Design review of a minibinder against a bacterial ASCH domain-containing protein

The starting design is a 69-residue minibinder that lays two helices against its target, a bacterial ASCH domain-containing protein.

Target sequence: MRALSIRQPWAWLVVNGYKNIENRTWSTNFRGRVYVHAGQRMVPDDYPEQRQYLASAGIVIPSTLDRGAIVGEVTITGCISASQSPWFCGPYGFTLEDPVAYEAPVPCRGQLGFFKVDELLFKR

Starting binder sequence: QELSEEQKKLLMKIFIAAIMYEMLKAGIKASSDDDKEDKEEKKELKIQAKNAKKRLEKWVKEFIKKFLQ

Predicted starting complex, target first:
């Protein structure tokens, strides 16, 4: 199964079902299940005002987020170039369904694009 | 009066678009210009931020037109 790296806090929002679009500057014909890898690099620093706005909408992001690890999985069902979703900024959006958040992160280096992961990391 | 369901949905779009825009701007500010890969990533973030800003402005104008006039 392949993985896709997503920066925090977007990875958390995806695996917990709040965000169902991943924005990219490139399109893909890939459809199927992927691991969601939380990238090692983050947008800098906590954004307390943005967190307050999300919390007022019922979305409470944890104060600490996993990085450099696989944090769940999701199904890519499409690739769109337009959407009414506020999570879409484009120019392409991968549409996402059936998210699963893992209880424990699986440490793993990220790679650009879709990448293969050693499945032995997930045994036991 | 309470906000209608249509007003609540449009305000939610505005809030999320504003957050998307601000997070993308923060990513641009944190990006380096030190190598080709960092420059290309910064360029991609700038494209996404521009699009997020346009969407935010569109929905703010829509809210004003539909609900404040």
């Amino acid at each position: 199964m392949r993985a896709l790296s997503i920066r925090q806090p977007w990875a958390w929002l995806v695996v917990n079902g709040y965000k169902n679009i991943e924005n990219r500057t490139w399109s893909t014909n890939f459809r199927g299940r992927v691991y969601v890898h939380a990238g090692q690099r983050m947008v800098p620093d906590d954004y307390p005002e943005q967190r307050q706005y999300l919390a007022s909408a019922g979305i409470v992001i944890p104060s600490t987020l996993d990085r450099g690890a696989i944090v769940g999985e999701v199904t890519i069902t499409g690739c769109i170039s337009a959407s009414q979703s506020p999570w879409f900024c484009g120019p392409y959006g991968f549409t996402l369904e059936d998210p699963v958040a893992y209880e424990a992160p699986v440490p793993c280096r990220g790679q650009l694009g879709f990448f293969k992961v050693d499945e032995l990391l997930f045994k036991r | 009066q309470e906000l209608s369901e249509e007003q609540k949905k449009l305000l939610m779009k505005i809030f999320i678009a504003a957050i998307m825009y601000e997070m993308l701007k923060a990513g641009i500010k944190a990006s380096s210009d030190d190598d080709k890969e960092d420059k290309e990533e910064k360029k991609e973030l700038k494209i996404q931020a521009k699009n997020a800003k346009k969407r935010l402005e569109k929905w703010v104008k829509e809210f004003i037109k539909k609900f404040l006039q």

The first helix supplies a mostly hydrophobic face. Binder Ile16 and Met20 rest against target Trp87, Ile19 lies along a target helix, and Met23 sits among target Pro9, Trp10, Val43 and Tyr47. The second helix is more polar: binder Glu41 pairs with target Arg7, Glu44 hydrogen-bonds to target Thr25, and Asn51 and Arg55 bond to the backbone of the target loop spanning Ser83 to Cys89.

All structures and binding changes described here are computational predictions that no measurement has confirmed. Mutations are always in the binder, and each design is compared with the reference, the best design up to that point.

The first design changes Glu22 to Ala, Ala30 to Phe and Gln48 to Asp, and predicted affinity falls sharply. Ala22 still meets target Gln50, and Phe30 gains packing on target Pro44 and Tyr47, but binder Met23 loses that tyrosine. On the second helix, the shorter Asp48 only grazes target Cys89. The new ring may displace existing packing, though the three effects cannot be separated.

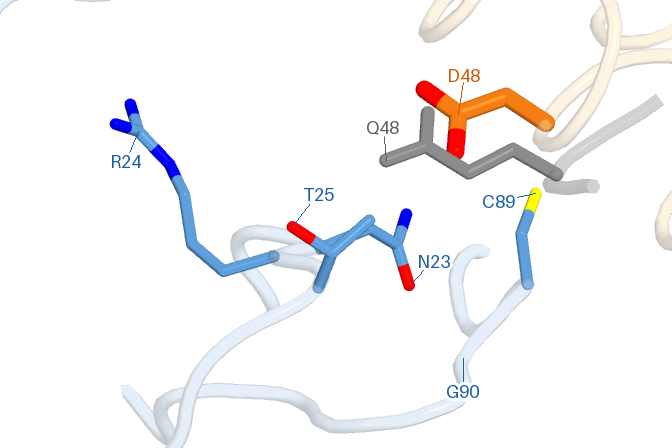
Gln48 to Asp near target Cys89 and Gly90, with the old side chain gray, the new one orange and target residues blue. Each close-up shows one of several predicted models, with close polar atoms joined by dashes; the text counts only contacts that most of the models share.

With Ile16 to Ser, Glu44 to Met and Arg55 to Ser, the design is expected to be a much weaker binder. No reliable bound arrangement emerges, so the new contacts are unknown. The original residues packed on target Pro86 and Trp87 and hydrogen-bonded to Thr25 and the loop backbone; disturbing all these sites together plausibly leaves too little to hold the helices in place.

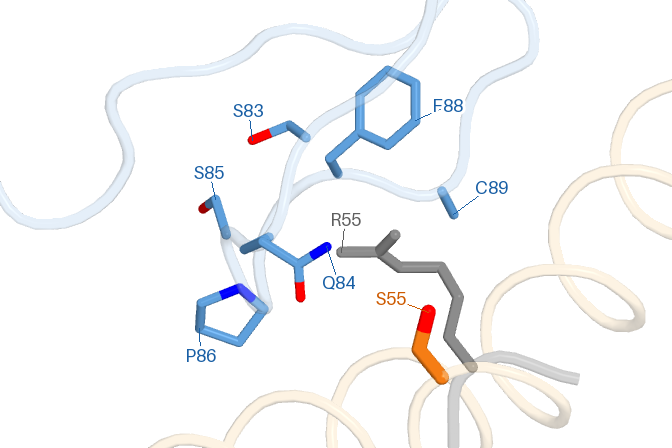
Arg55 to Ser beside the target loop from Ser83 to Cys89.

Changing Met23 to Ile, Arg55 to Ile and Trp59 to Ser is predicted to destabilize the complex. Ile23 keeps most of the methionine's partners but misses target Val43. Ile55 packs on target Cys89 yet has no side-chain donor for the loop backbone, and Ser59 gives up the tryptophan's contact with target Pro86. A looser overall hold on this loop is a likely cause.

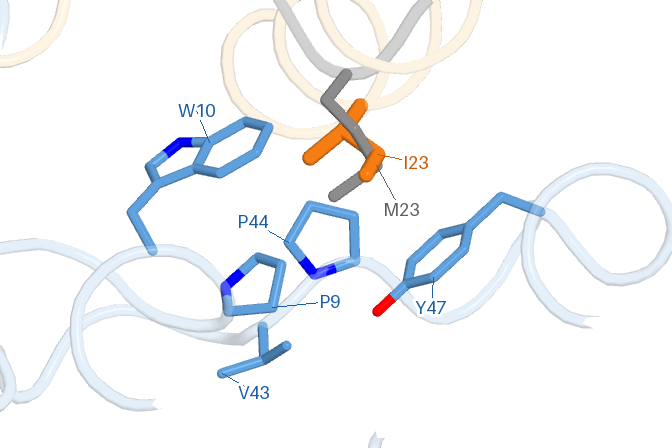
Met23 to Ile among target Pro9, Trp10, Val43 and Tyr47.

The next design carries Ala26 to Lys, Glu44 to Asp and Ile47 to Tyr, and its predicted binding is reduced. Lys26 touches target Pro44 in place of target Tyr47, while Asp44 stays against target Thr25 without the hydrogen bond. The binder's new tyrosine packs on target Gly90 and Pro91, apparently too little compensation.

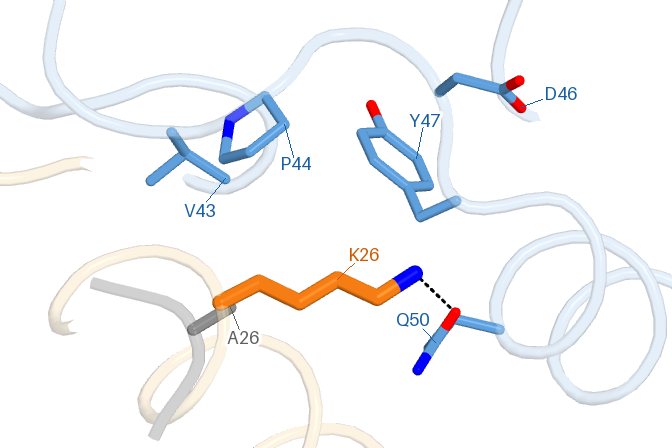
Ala26 to Lys near target Pro44 and Tyr47.

Predicted affinity decreases steeply for Ala17 to Ser, Met20 to Lys and Glu41 to Asp. Ser17 remains at the margin, and Asp41 keeps the salt bridge to target Arg7 while adding one to target Arg41. Suspicion therefore falls on Lys20, which loses target Trp87 and brings a positive charge beside Trp10 and Cys89, where shedding water would be costly.

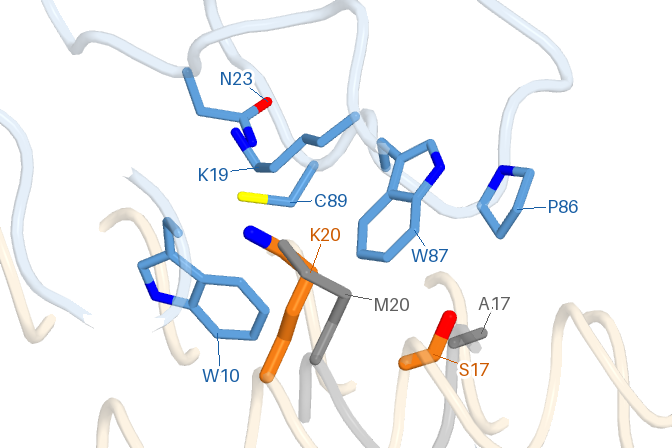
Met20 to Lys and Ala17 to Ser, with target Trp10, Pro86, Trp87 and Cys89.

Glu5 to Lys, Asp38 to Glu and Trp59 to Leu together give a design that is expected to be a weaker binder. Position 5 makes no lasting contact either way, and the longer Glu38 forms a salt bridge with target Arg41. Leu59, however, leaves target Pro86, and neighboring binder Arg55 loses its hold on target Phe88. The tryptophan may have been steadying this end of the interface.

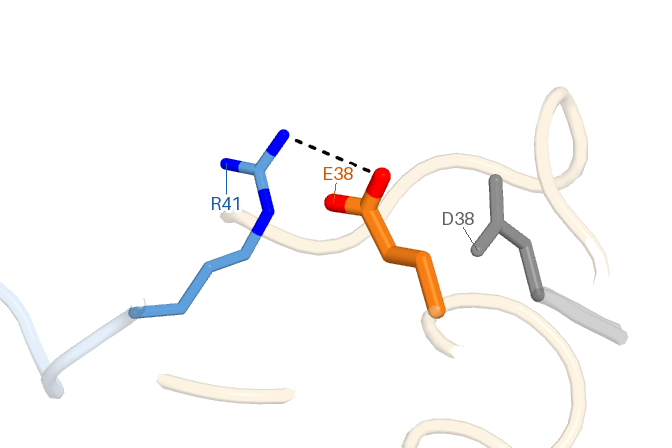
Asp38 to Glu beside target Arg41.

When Met20 to Gln, Asp38 to Glu and Trp59 to Phe are combined, predicted binding is essentially unchanged. Gln20 hydrogen-bonds to target Trp10 and the Trp87 backbone, so a neutral polar group can find partners here. Glu38 again pairs with target Arg41, and Phe59 preserves the Pro86 contact that leucine lost, consistent with the favorable stacking of aromatic rings on proline.

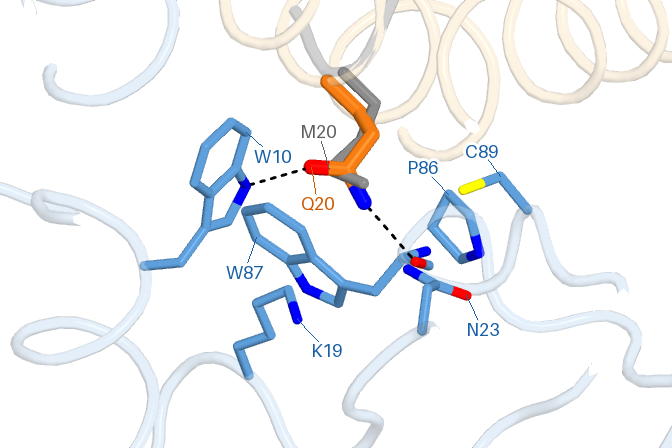
Met20 to Gln between target Trp10 and Trp87.

For Ile16 to Phe, Glu37 to Arg and Arg55 to Gln, predicted affinity falls. Phe16 trades target Trp87 for Leu54, and Gln55 loses the bonds to the loop backbone. Arg37 bonds to the backbone of target Gly110 but comes close to the like-charged Arg109. These changes seem to outweigh gains elsewhere, including a hydrogen bond from binder Ser31 to target Arg7.

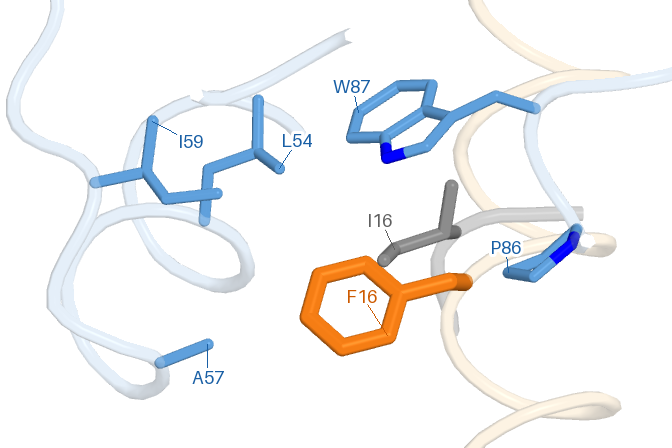
Ile16 to Phe near target Leu54, Pro86 and Trp87.

A design with Met20 to Gln, Leu24 to Phe and Leu45 to Lys is predicted to destabilize the complex severely. This time Gln20 bonds to the Trp87 backbone but not to target Trp10. Phe24 presses on target Cys89, which binder Gln48 loses, and Lys45 sits close to target Arg7. Since Gln20 was tolerated earlier, crowding by the ring and repulsion between positive charges are the likelier explanations.

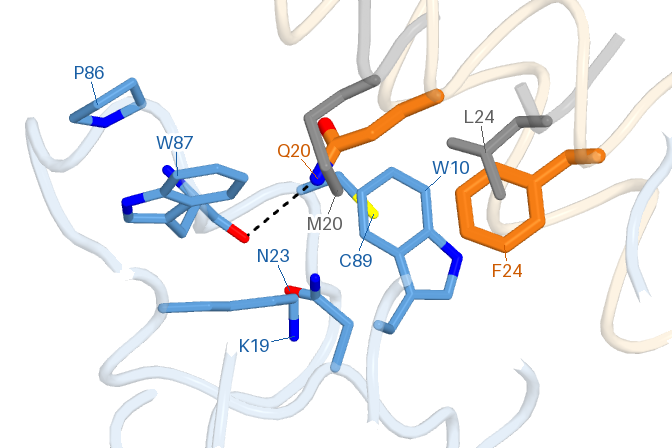
Met20 to Gln and Leu24 to Phe, with target Trp10, Trp87 and Cys89.

With Arg55 to Lys alone, predicted affinity rises. Lysine keeps the hydrogen bonds to the backbone of target Ser83, Ser85 and Phe88, although it no longer packs on Phe88. Binder Trp59 gains target Gln84, and Met23 gains target Pro44. The compact ammonium group may fit among the loop's carbonyls better than arginine's broad, flat tip. This design becomes the reference.

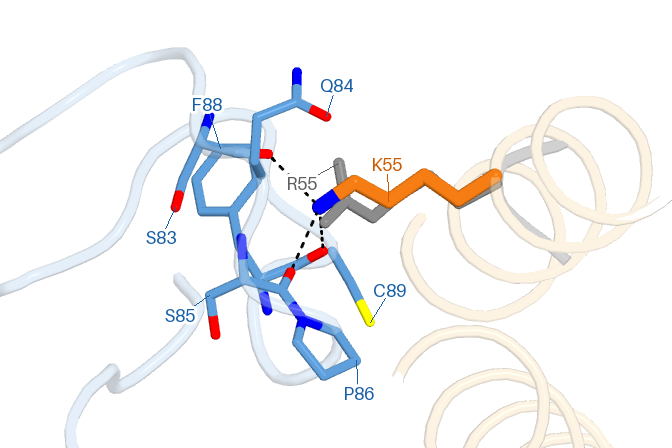
Arg55 to Lys beside target Ser83, Ser85 and Phe88.

The single mutation Glu37 to Tyr is expected to make a weaker binder. The glutamate only brushed target Leu112, and the tyrosine finds no stable partner. Farther away, binder Met23 exchanges target Pro44 and Tyr47 for Val43. The local contacts do not explain the decline, though losing an acid near a basic part of the target could matter.

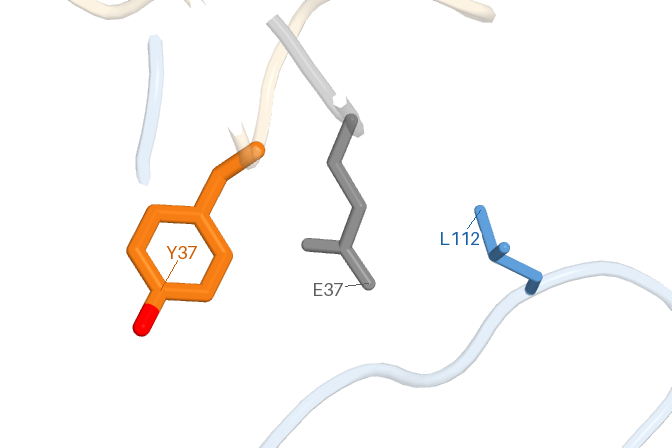
Glu37 to Tyr near target Leu112.

Met20 to Asn, Ala26 to Met and Gln48 to Ser leave predicted affinity about level. Asn20 hydrogen-bonds to target Trp10 and packs on Trp87, much as glutamine did in the earlier neutral design. Met26 adds packing on target Tyr47, while Ser48 keeps target Cys89 but loses target Asn23. Gains and losses appear to cancel, and the reference stays.

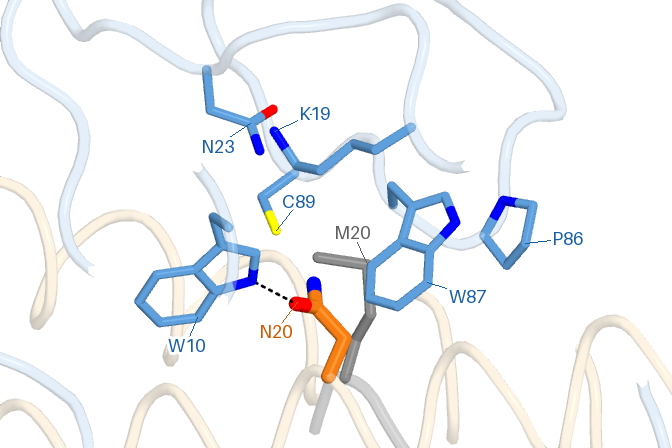
Met20 to Asn between target Trp10 and Trp87.

The combination of Ile19 to Thr, Met23 to Leu and Gly27 to Ala is predicted to stabilize the complex. Thr19 retains target Gln50 and Leu54. Leu23 keeps target Pro9, Trp10 and Tyr47 and takes up Val43 in place of Pro44 and Gln50, while binder Leu24 now reaches Trp10 as well. Ala27 makes only light contact but should favor the helix more than glycine. No single mutation can be credited, and all three enter the new reference.

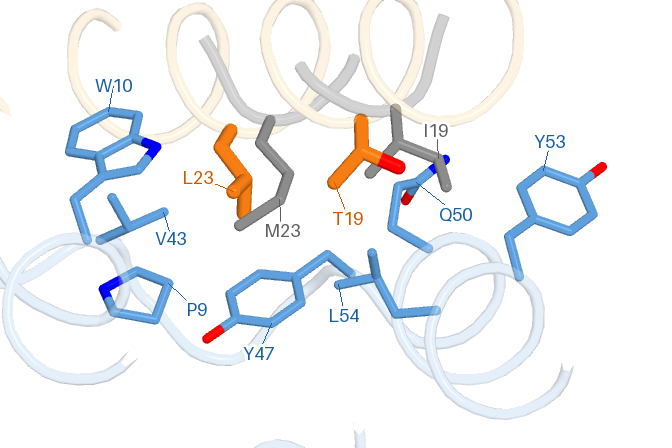
Met23 to Leu and Ile19 to Thr, with target Pro9, Trp10, Tyr47, Gln50 and Leu54.

After Lys58 to Glu, predicted binding is effectively unchanged. The lysine merely skimmed target Gln84 and the glutamate has no persistent contact, so charge seems to matter little at this edge. The mutation is not kept.

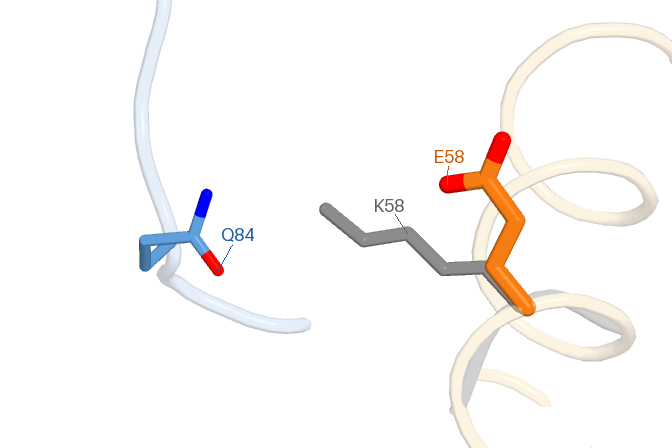
Lys58 to Glu near target Gln84.

Glu37 to Asp, Glu44 to Asp and Lys55 to Gln produce no clear change in predicted affinity. Asp37 leaves target Leu112, while Asp44 this time keeps the hydrogen bond to target Thr25. Gln55 loses the loop bonds altogether, and new packing of binder Asp38 on target Arg41 hardly explains why the design holds level. Those bonds are evidently dispensable in this setting. The reference is retained.

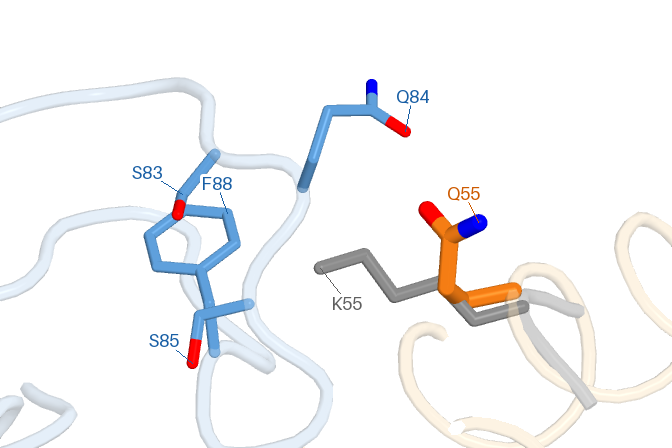
Lys55 to Gln beside target Ser83, Ser85 and Phe88.

With Phe15 to Ile, Glu22 to Gly and Ser31 to Thr, predicted affinity increases. Ile15 packs on target Tyr53, whereas the phenylalanine had no settled partner in the reference, and Thr31 gains a hydrogen bond to target Arg7. Gly22 gives up most of the contact with target Gln50. The new contacts at either end of the first helix plausibly outweigh that loss, and all three mutations are carried forward.

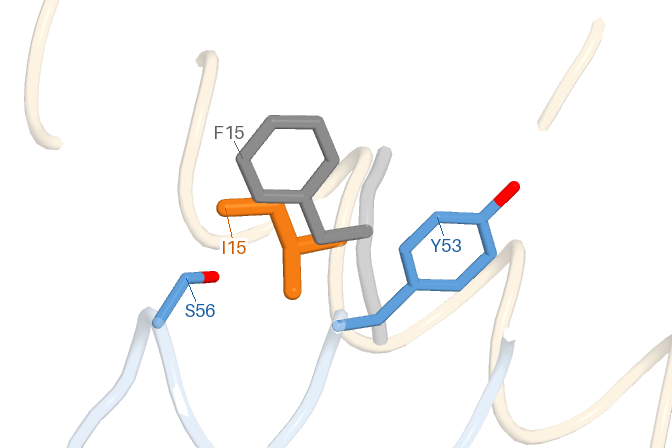
Phe15 to Ile near target Tyr53 and Ser56.

This design is the best overall and is expected to be a much stronger binder than the start, with a confidently modelled interface. Its mutated positions are Ile15, Thr19, Gly22, Leu23, Ala27, Thr31 and Lys55.

Final binder sequence: QELSEEQKKLLMKIIIAATMYGLLKAAIKATSDDDKEDKEEKKELKIQAKNAKKKLEKWVKEFIKKFLQ

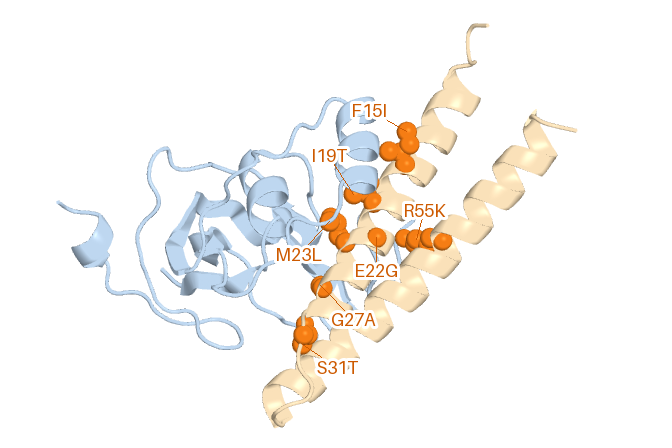
The whole final complex, with the target pale blue, the binder pale orange and the side chains that differ from the start as orange spheres.

For this target, the predictions favor moderately sized, uncharged side chains at the center of the first helix: binder Ile16 on target Pro86 and Trp87, Leu23 and Leu24 around target Trp10, and Ile15 and Thr19 along the target helix bearing Gln50, Tyr53 and Leu54. Binder position 20 suits methionine, or an amide that can bond to Trp10. Target Arg7 and Arg41 are best met by binder acids at 38 and 41 and a hydroxyl at 31, and target Thr25 by an acid at 44. Along the target's Ser83 to Cys89 loop, the preferred binder residues are Gln48, Asn51, Lys55 and an aromatic at 59, with lysine over arginine at 55 the only gain traced to one mutation.

The predictions disfavor tyrosine at binder position 37 and, on evidence from combined mutations only, positive charge at 20, 37 or 45, phenylalanine at 16, 24 or 30, and loss of the ring at 59. An added salt bridge or packing contact is a poor guide on its own, since several designs gain one while predicted affinity falls.